# Editing an antibody Fv against a Pelotomaculum PBP superfamily domain protein

The starting design was an antibody Fv that sat, mainly through its heavy chain, on a largely acidic patch of a PBP superfamily domain protein from Pelotomaculum.

Target: MLVNLVYREQGLILGEGNPKNIRSLEDLARPGLTFVNRQRGSGTRILLDYRLAELGVDTDIIHGYDHEEYTHMAVAAAVKAGAADVGLGIRAAAQALGLKYIGIAQERYDLCIPAEYFDTPYIQRLLEVVSLYDLRDCGKVMWQS

Starting design: VH: QVQLVQSGAEVKKPGSSVKVSCKASGGSSRLGTISWVRQAPGQGLEWMGWILASVGRTNYAQKFQGRVIITADESSNTAYMELNSLKSEDTAVYYCAKTPTPSETPDGVFLRGAFGIWGQGTMVTVSS VL: DIVLTQTPLSLPVSLGDQASISCRSSQSVVDKKGNTLLHWYLQKPGQSPKLLIYKVSNRLSGVPDRFSGSGSGTDFTLKISRVEAEDLGVYFCSQLGKDSRITFGAGTKLELK

Predicted starting complex, target first:
Amino acid sequence: MLVNLVYREQGLILGEGNPKNIRSLEDLARPGLTFVNRQRGSGTRILLDYRLAELGVDTDIIHGYDHEEYTHMAVAAAVKAGAADVGLGIRAAAQALGLKYIGIAQERYDLCIPAEYFDTPYIQRLLEVVSLYDLRDCGKVMWQS
Amino acid sequence: QVQLVQSGAEVKKPGSSVKVSCKASGGSSRLGTISWVRQAPGQGLEWMGWILASVGRTNYAQKFQGRVIITADESSNTAYMELNSLKSEDTAVYYCAKTPTPSETPDGVFLRGAFGIWGQGTMVTVSS
Amino acid sequence: DIVLTQTPLSLPVSLGDQASISCRSSQSVVDKKGNTLLHWYLQKPGQSPKLLIYKVSNRLSGVPDRFSGSGSGTDFTLKISRVEAEDLGVYFCSQLGKDSRITFGAGTKLELK
């Protein structure tokens, strides 16, 4: 049994009205764009680095790639203030500051519970705590493109 | 398997131009970043430049700046290299080459700066 | 531009010999993250180059273990412990610089005596 515990949408935080017309991750390599990143080693940063490698984009050509902010709200604040054109973050941070947002992935965390343990008291107590999440078969996997 | 297939051999006169194509095919490949490398008869390899196809951004070797134009067409999954004002010294085999993405390698490793996928080469002969 | 100097330019061998090819860079080829972006290729007659070793010492899948790469700083070596007929051809080193530009060594021809 799969129990979905957390969804966390990851994406690009854009200036109000998307003035630079940013549509996708590849646009980070456009000349004249300044990017602000999350700290190295965060799950958001790891996802970004992998997606850029799959697009054949060398991060050394992205202006501001080494500029790190340690919270999603700090990234959003940098974009709001005009210090960067685009930043890596979550939808909630963009919404809090009235900014545009493009989703690039959802981070999904599932709990795979063997069927013989699903009805045990300890597992049922855990599921009561996490009651906001979906149940699915362990054999089914949701893919992000 | 990702493959790069180039256009056929060409014979050109000095002062003219040549445009060589490089089409990526196989698997779920995208062009990504495509480099052009040439090799004169009996000589070594000479990098000419690259293009990041998705945004059209280029980087040229200093020697070719002003003579080479590298372009790409995402809809046909094809990159192009145009070399202008040809001289006899430009007689060479012209290769396109690609750094494989992690999904294009067995180990999921990004081979930064390495060319794991090469076209078959295009002979360009410049003679009067 | 970073210059890669290969020695020797020609390396005559008998089958079964050990072969050693040097590549020296005019400056460091280490990126900001500590990766040494020096790579090795083999070009057999009439063929496109093929990648053998990436980042100094990592063999590409399918490359025989008789090939080994080593080095640090500006001095790098490709060794073949027992040369076979299929190993003959021209070997090139390459690097990726901080300006995102690539250079190749002049090549070393491994050929029968």
């Amino acid at each position: 049994m799969l129990v979905n515990l957390v969804y966390r949408e990851q994406g690009l935080i854009l200036g109000e009205g998307n003035p630079k017309n940013i549509r996708s991750l590849e646009d980070l390599a456009r000349p004249g764009l300044t990017f602000v990143n999350r700290q190295r080693g965060s799950g958001t940063r790891i996802l970004l680095d992998y997606r850029l490698a799959e697009l054949g984009v060398d991060t050394d050509i992205i202006h501001g790639y080494d500029h790190e902010e340690y919270t999603h709200m700090a990234v959003a604040a940098a974009v709001k203030a005009g210090a960067a054109d685009v930043g890596l973050g979550i939808r909630a941070a963009a919404q809090a500051l009235g900014l545009k947002y493009i989703g690039i992935a959802q981070e999904r965390y599932d709990l795979c519970i063997p069927a013989e343990y699903f009805d045990t008291p300890y597992i049922q107590r855990l599921l009561e705590v996490v009651s906001l999440y979906d149940l699915r078969d362990c054999g089914k996997v949701m893919w992000q493109s | 398997q990702v493959q790069l297939v180039q256009s056929g051999a060409e014979v050109k006169k000095p002062g003219s131009s040549v445009k060589v194509s490089c089409k990526a095919s196989g698997g779920s490949s995208r062009l990504g970043t495509i480099s052009w490398v040439r090799q004169a008869p009996g000589q070594g390899l000479e990098w000419m430049g690259w293009i990041l196809a998705s945004v059209g951004r280029t980087n040229y070797a200093q020697k070719f700046q002003g003579r080479v134009i590298i372009t790409a067409d995402e809809s046909s999954n094809t990159a192009y290299m145009e070399l202008n004002s040809l001289k006899s010294e430009d007689t060479a085999v012209y290769y396109c080459a690609k750094t494989p993405t992690p999904s294009e390698t067995p180990d999921g490793v990004f081979l930064r700066g390495a060319f794991g996928i090469w076209g078959q080469g295009t002979m360009v002969t410049v003679s009067s | 531009d970073i210059v890669l100097t290969q020695t020797p330019l020609s390396l005559p061998v008998s089958l079964g010999d050990q072969a050693s090819i040097s590549c020296r860079s005019s400056q460091s080829v280490v990126d900001k993250k500590g990766n040494t972006l020096l790579h090795w290729y083999l070009q057999k007659p009439g063929q496109s180059p093929k990648l053998l070793i990436y980042k100094v010492s990592n063999r590409l899948s399918g490359v025989p273990d008789r090939f080994s790469g080593s080095g640090s700083g500006t001095d790098f070596t490709l060794k073949i412990s027992r040369v076979e007929a299929e190993d003959l051809g021209v070997y090139f080193c390459s690097q990726l610089g901080k300006d995102s530009r690539i250079t190749f060594g002049a090549g070393t021809k491994l050929e029968l005596k």

Binder residues are marked HC (heavy chain) or LC (light chain) and numbered sequentially along each chain; unmarked residues belong to the target. CDR-H2 lay across Glu26, Ala29, Arg30, Pro31, Val57 and Ile61. CDR-H3 rested on the helix bearing Tyr50, Ala53 and Glu54, and extended HC Arg112 to Asp58 and Asp60. CDR-L1 reached Asp66.

All structures and binding outcomes here were predicted by computer, not measured.

## Step 1: HC R57M + HC T101K

HC Arg57 hydrogen-bonded to the backbone of Ala29 and Ile61, and HC Thr101 to Glu54. As a variant of the running best, HC R57M + HC T101K was predicted to be a far weaker binder. No reliable pose emerged. Methionine cannot replace arginine's hydrogen bonds and lysine is much longer than threonine, so either edit could have been responsible.

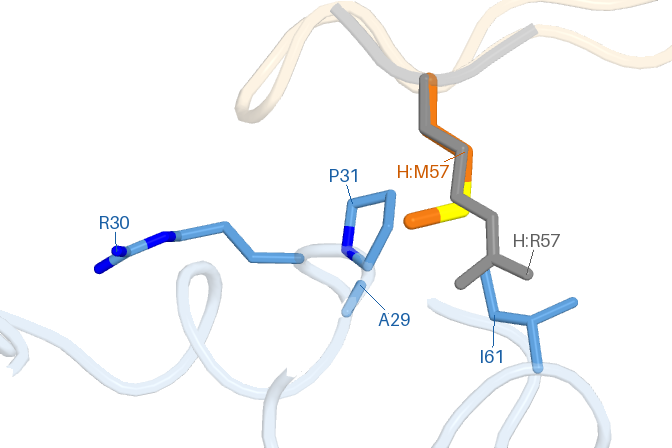
HC R57M near Ala29, Arg30, Pro31 and Ile61, laid onto the earlier pose, with the old side chain gray, the new one orange and target residues blue. Only one of the repeated predictions is pictured each time, with dashes for its possible hydrogen bonds; some don't hold up in repeat predictions, and the text doesn't count them.

## Step 2: HC S103H + LC K32R

HC Ser103 hydrogen-bonded to Glu54 through both backbone and side chain, while LC Lys32 formed a salt bridge with Asp66. The binder with HC S103H + LC K32R was expected to bind much less avidly than the running best. Its placement was uncertain. Since arginine preserved the charge, the bulky histidine was the likelier cause.

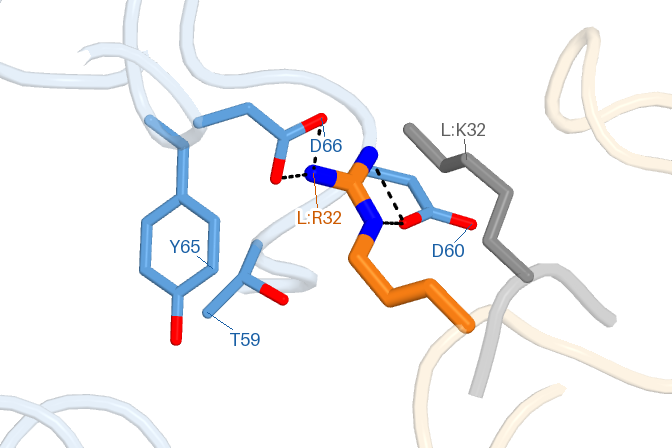
LC K32R near Thr59, Asp60, Tyr65 and Asp66.

## Step 3: LC K32N + LC K33H

LC Lys32 paired with Asp66, and LC Lys33 grazed Thr59. LC K32N + LC K33H yielded a binder predicted to grip the target far less firmly. The model found no convincing pose. Removing positive charge probably weakened the attraction to this acidic surface.

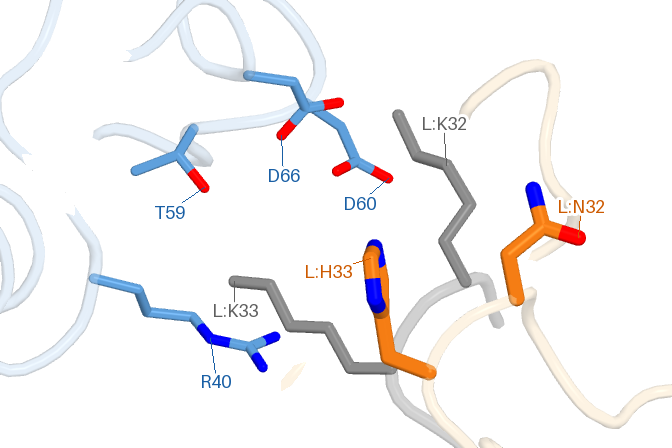
LC K32N + LC K33H near Arg40, Thr59, Asp60 and Asp66, laid onto the earlier pose.

## Step 4: HC L111P + LC S100M

HC Leu111 had no lasting target contact, and LC Ser100 only brushed Asp58, Asp60 and Ile61. The computed outcome for HC L111P + LC S100M was positive for binding, making this the running best. LC Met100 packed against Asp58 and Ile61, and HC Arg112 settled against Asp58. Methionine may have filled space that serine left open, while HC Pro111, still out of contact, may have stiffened CDR-H3.

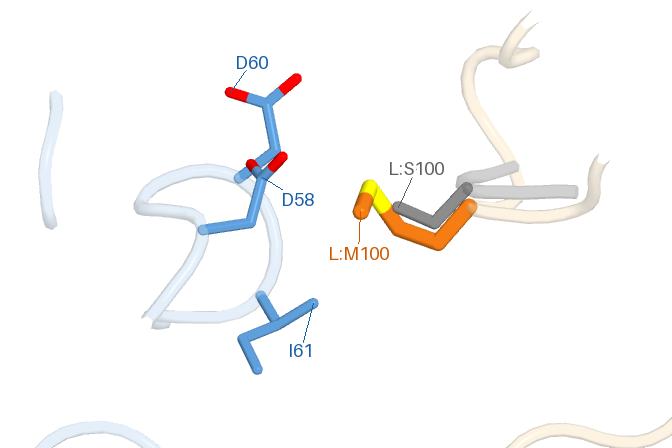
LC S100M near Asp58, Asp60 and Ile61.

## Step 5: LC L96R

LC Leu96 made only glancing contact with Asp58. Introduced into the binder, LC L96R improved the predicted affinity and was carried forward. The arginine formed salt bridges with Asp58 and Asp60, and both it and LC Met100 packed against Asp60. A long, positive side chain evidently suited these carboxylates better than a hydrocarbon one.

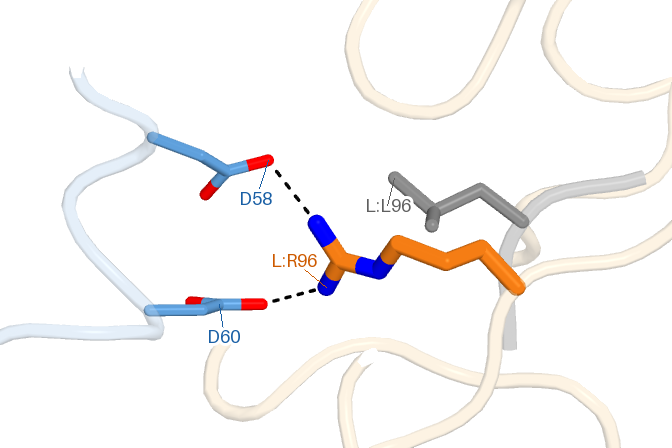
LC L96R near Asp58 and Asp60.

## Step 6: HC V55I + HC F110Y

HC Val55 now lay against Glu26 and Arg30, and HC Phe110 against Ala53. The model indicated improved binding for HC V55I + HC F110Y, and both edits were kept. HC Ile55 also reached Ala29, while HC Tyr110 stayed on Ala53. HC Thr101 gained packing on Ala53, and LC Met100 left Asp60. Isoleucine's extra carbon plausibly gave a snugger fit, although neither edit was tested alone.

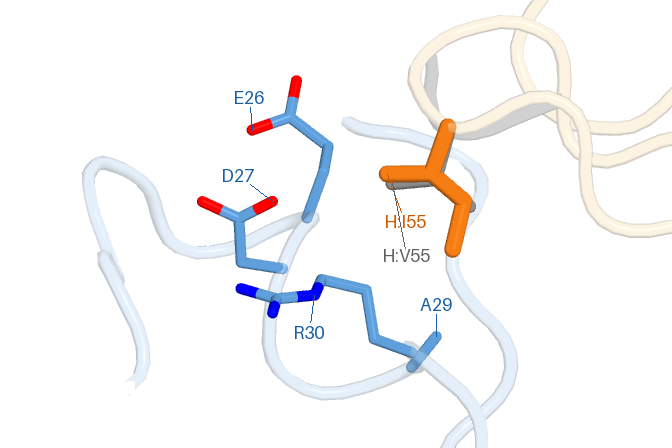
HC V55I near Glu26, Asp27, Ala29 and Arg30.

## Step 7: HC S103D + LC R96E

HC Ser103 hydrogen-bonded to Glu54, and LC Arg96 paired with Asp58 and Asp60. The variant HC S103D + LC R96E was predicted to be a much weaker binder than the running best. It could not be placed with confidence. Both edits put negative charge where target carboxylates lay, so repulsion was the probable explanation.

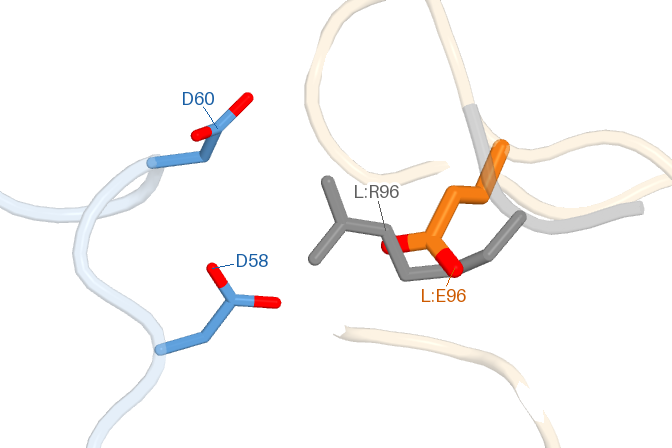
LC R96E near Asp58 and Asp60.

## Step 8: HC R57Y + HC Y110R

HC Arg57 bonded to the backbone of Ala29 and Ile61 and leaned on Pro31; HC Tyr110 covered Ala53. With HC R57Y + HC Y110R, the binder was expected to bind less avidly. HC Tyr57 retained only the Pro31 packing, whereas HC Arg110 kept Ala53 and added a salt bridge to Asp58. Elsewhere, HC Arg30 lost a salt bridge to Glu26, and HC Thr101 left Ala53. The new charge pair apparently could not offset the losses, notably the backbone hydrogen bonds.

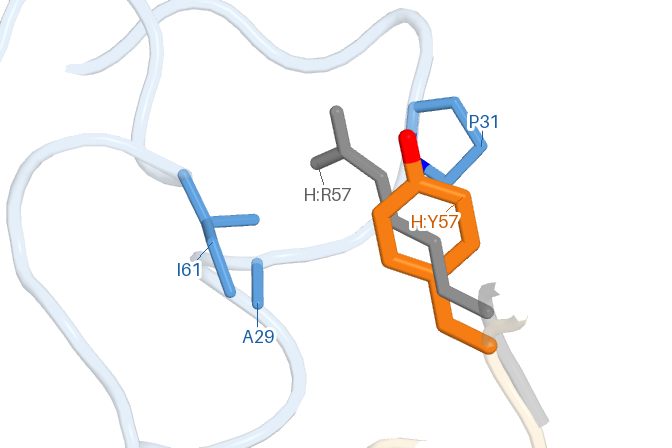
HC R57Y near Ala29, Pro31 and Ile61.

## Step 9: HC P102A + HC S103G

HC Pro102 nestled against Tyr50, Ala53 and Glu54, next to the hydrogen bonds of HC Ser103. HC P102A + HC S103G yielded a far looser predicted grip. Neither new residue held a stable contact, and HC Thr101 lost its hydrogen bond to Glu54. Smaller, more flexible residues probably let the loop slip off the helix.

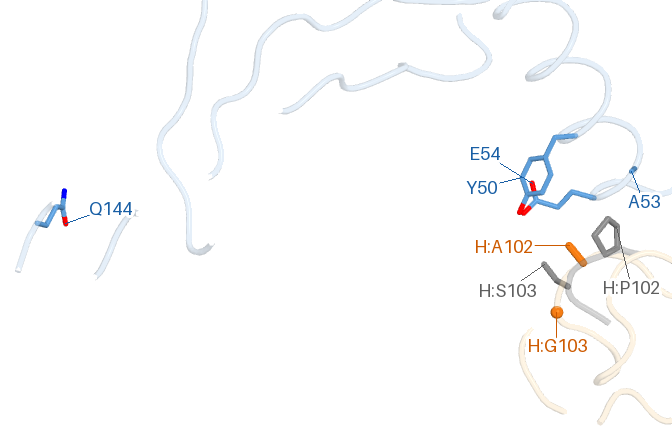
HC P102A + HC S103G near Tyr50, Ala53, Glu54 and Gln144.

## Step 10: HC Y110F + LC L37Y

HC Tyr110 rested on Ala53, and LC Leu37 had no persistent contact. Against the running best, the computed outcome for HC Y110F + LC L37Y was about flat, and the pair was not kept. HC Phe110 still covered Ala53, LC Tyr37 grazed Asp60, and LC Lys33 gained a salt bridge to Asp60. The hydroxyl of HC Tyr110 seemed dispensable, unless the other edit masked its loss.

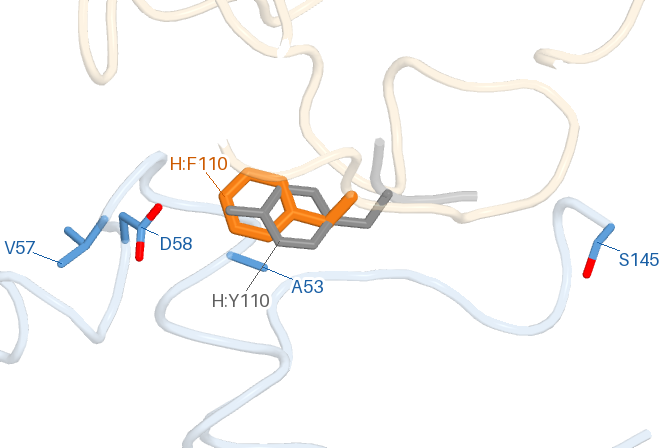
HC Y110F near Ala53, Val57, Asp58 and Ser145.

## Step 11: HC S54Y

HC Ser54 sat against Glu26. Introducing HC S54Y roughly conserved the predicted affinity, so the serine stayed. The tyrosine touched Ser24 as well as Glu26. There seemed to be room for a ring, but little to gain from laying it on polar residues.

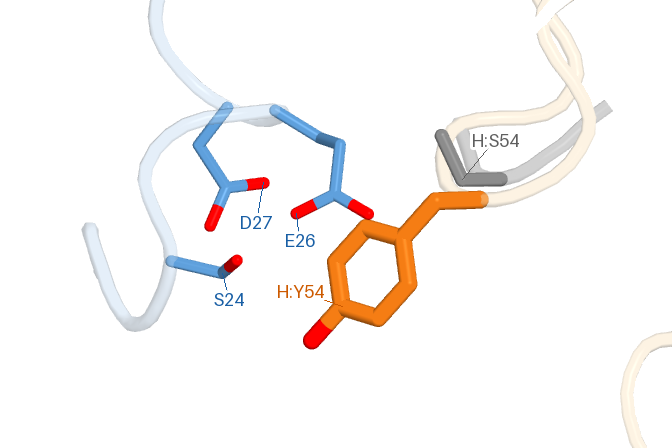
HC S54Y near Ser24, Glu26 and Asp27.

## Step 12: HC R30K

HC Arg30 formed a salt bridge with Glu26. The model gave essentially unaltered binding for HC R30K, which was not adopted. The lysine made no consistent contact, suggesting that this particular bridge contributed little. Charge pairs often gain little over remaining solvated.

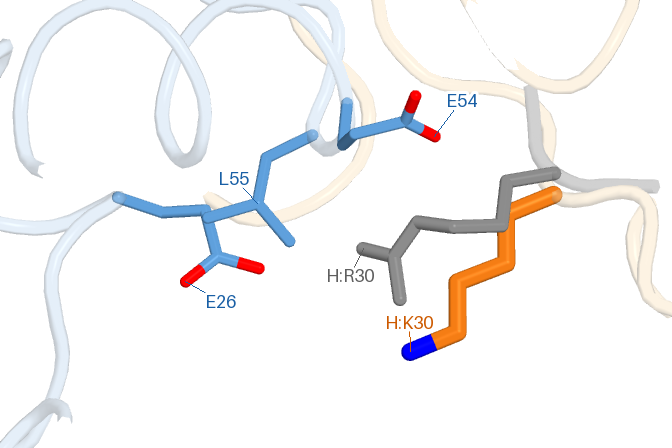
HC R30K near Glu26, Glu54 and Leu55.

## Step 13: HC R30Y + HC T101I

HC Arg30 paired with Glu26, while HC Thr101 packed on Ala53 and Glu54 and hydrogen-bonded to the latter. The variant HC R30Y + HC T101I was predicted to be a weaker binder. HC Tyr30 lay on Leu55 and bonded to its backbone, but HC Ile101 kept only the Glu54 packing. HC Arg57 and LC Lys32 gained contacts, and LC Met100 left Ile61. Given step 12, losing the threonine hydroxyl looked more costly than losing the salt bridge.

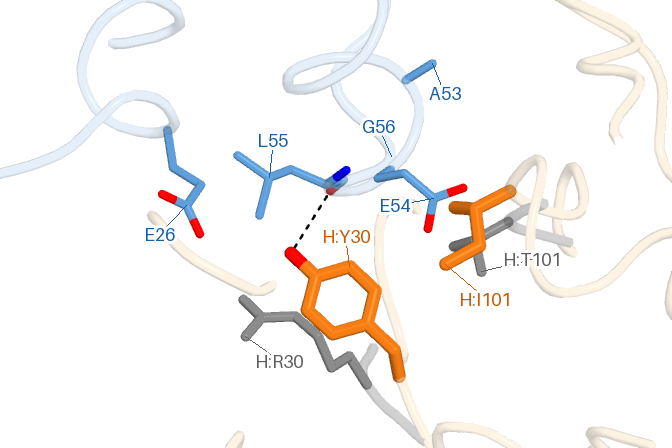
HC R30Y + HC T101I near Glu26, Ala53, Glu54, Leu55 and Gly56.

## Step 14: HC L52M + HC P102Y

HC Leu52 touched Val57, and HC Pro102 fitted against Tyr50, Ala53 and Glu54. The binder with HC L52M + HC P102Y was expected to bind less avidly than the running best. HC Met52 spread onto Ala29 and Ile61 as well, while HC Tyr102 traded packing on Glu54 for a hydrogen bond from its own backbone. These contacts did not explain the decline; lost proline rigidity was one possibility.

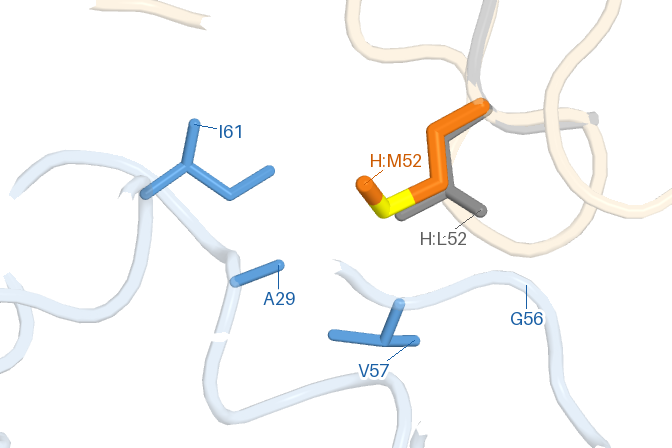
HC L52M near Ala29, Gly56, Val57 and Ile61, with the old binder laid onto the new pose.

## Step 15: HC S103G + LC R96V

HC Ser103 held Glu54, and LC Arg96 held Asp58 and Asp60. HC S103G + LC R96V yielded a binder predicted to grip far less firmly. Both positions fell out of regular contact, and HC Thr101 lost Ala53 and Glu54. New Asp60 contacts from HC Arg112 and LC Lys33 did not compensate. Releasing the helix and the aspartates together probably accounted for the large drop.

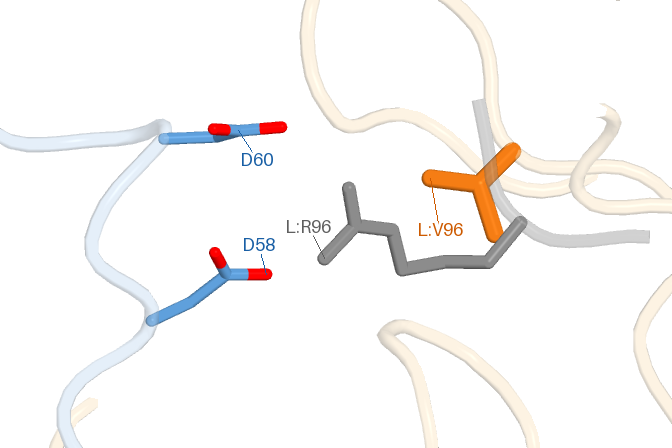
LC R96V near Asp58 and Asp60.

## Step 16: HC I55F + HC Y110F

HC Ile55 fitted against Glu26, Ala29 and Arg30, and HC Tyr110 against Ala53. The computed outcome for HC I55F + HC Y110F was strongly negative for binding. HC Phe55 lay on Glu26 and Asp27, abandoning Ala29 and Arg30, while HC Phe110 kept Ala53. LC Met100 shifted from Ile61 to Asp60, and HC Arg57 packed on Ile61. Because HC Phe110 had been tolerated before, the likelier problem was HC Phe55, perhaps too large for its niche.

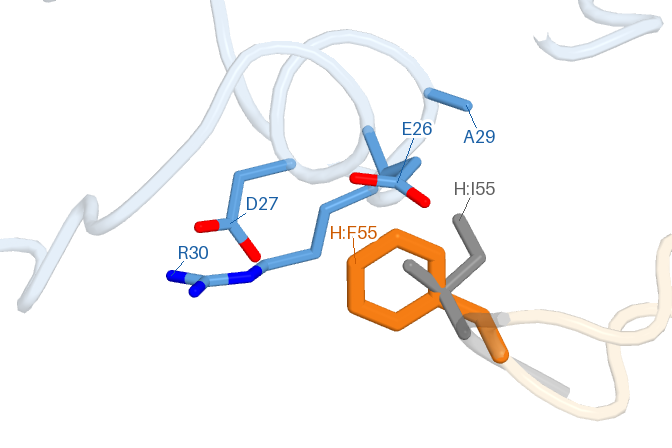
HC I55F near Glu26, Asp27, Ala29 and Arg30.

## The best design and what the target wants

The best design came from step 6 and carried HC V55I + HC F110Y + HC L111P + LC L96R + LC S100M. It was predicted to bind far better than the start, with a confidently modelled interface.

Final design: VH: QVQLVQSGAEVKKPGSSVKVSCKASGGSSRLGTISWVRQAPGQGLEWMGWILASIGRTNYAQKFQGRVIITADESSNTAYMELNSLKSEDTAVYYCAKTPTPSETPDGVYPRGAFGIWGQGTMVTVSS VL: DIVLTQTPLSLPVSLGDQASISCRSSQSVVDKKGNTLLHWYLQKPGQSPKLLIYKVSNRLSGVPDRFSGSGSGTDFTLKISRVEAEDLGVYFCSQRGKDMRITFGAGTKLELK

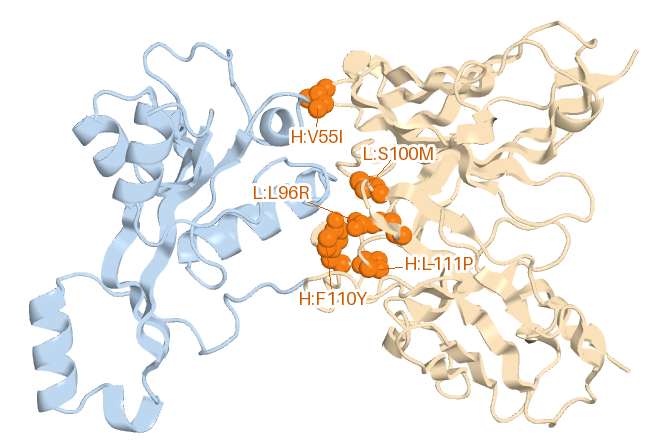
The whole final complex, with the target pale blue, the binder pale orange and side chains that differ from the start as orange spheres.

The predictions favored positive charge facing the target's aspartates: HC Arg112 and LC Arg96 at Asp58 and Asp60, and LC Lys32 and LC Lys33 at Asp66, although LC Lys33 also lay near the like-charged Arg40. LC L96R was the only improvement traced to a single edit.

At the helix, they favored small hydroxyl side chains at HC 101 and HC 103 to bond with Glu54, a proline between them, and an aromatic ring at HC 110 over Ala53. Elsewhere, the favored design placed HC Arg57 on the backbone of Ala29 and Ile61, a branched aliphatic residue at HC 55 against Ala29 and Arg30, and a flexible hydrophobic one at LC 100 against Ile61. HC 30 and HC 54 appeared more forgiving.

Mostly on the evidence of paired edits, the predictions argued against acidic residues facing this patch, removing the CDR-L1 lysines, replacing HC Arg57, disturbing HC 101 to 103, or putting a bulky ring at HC 55. Added contacts did not by themselves mean stronger predicted binding.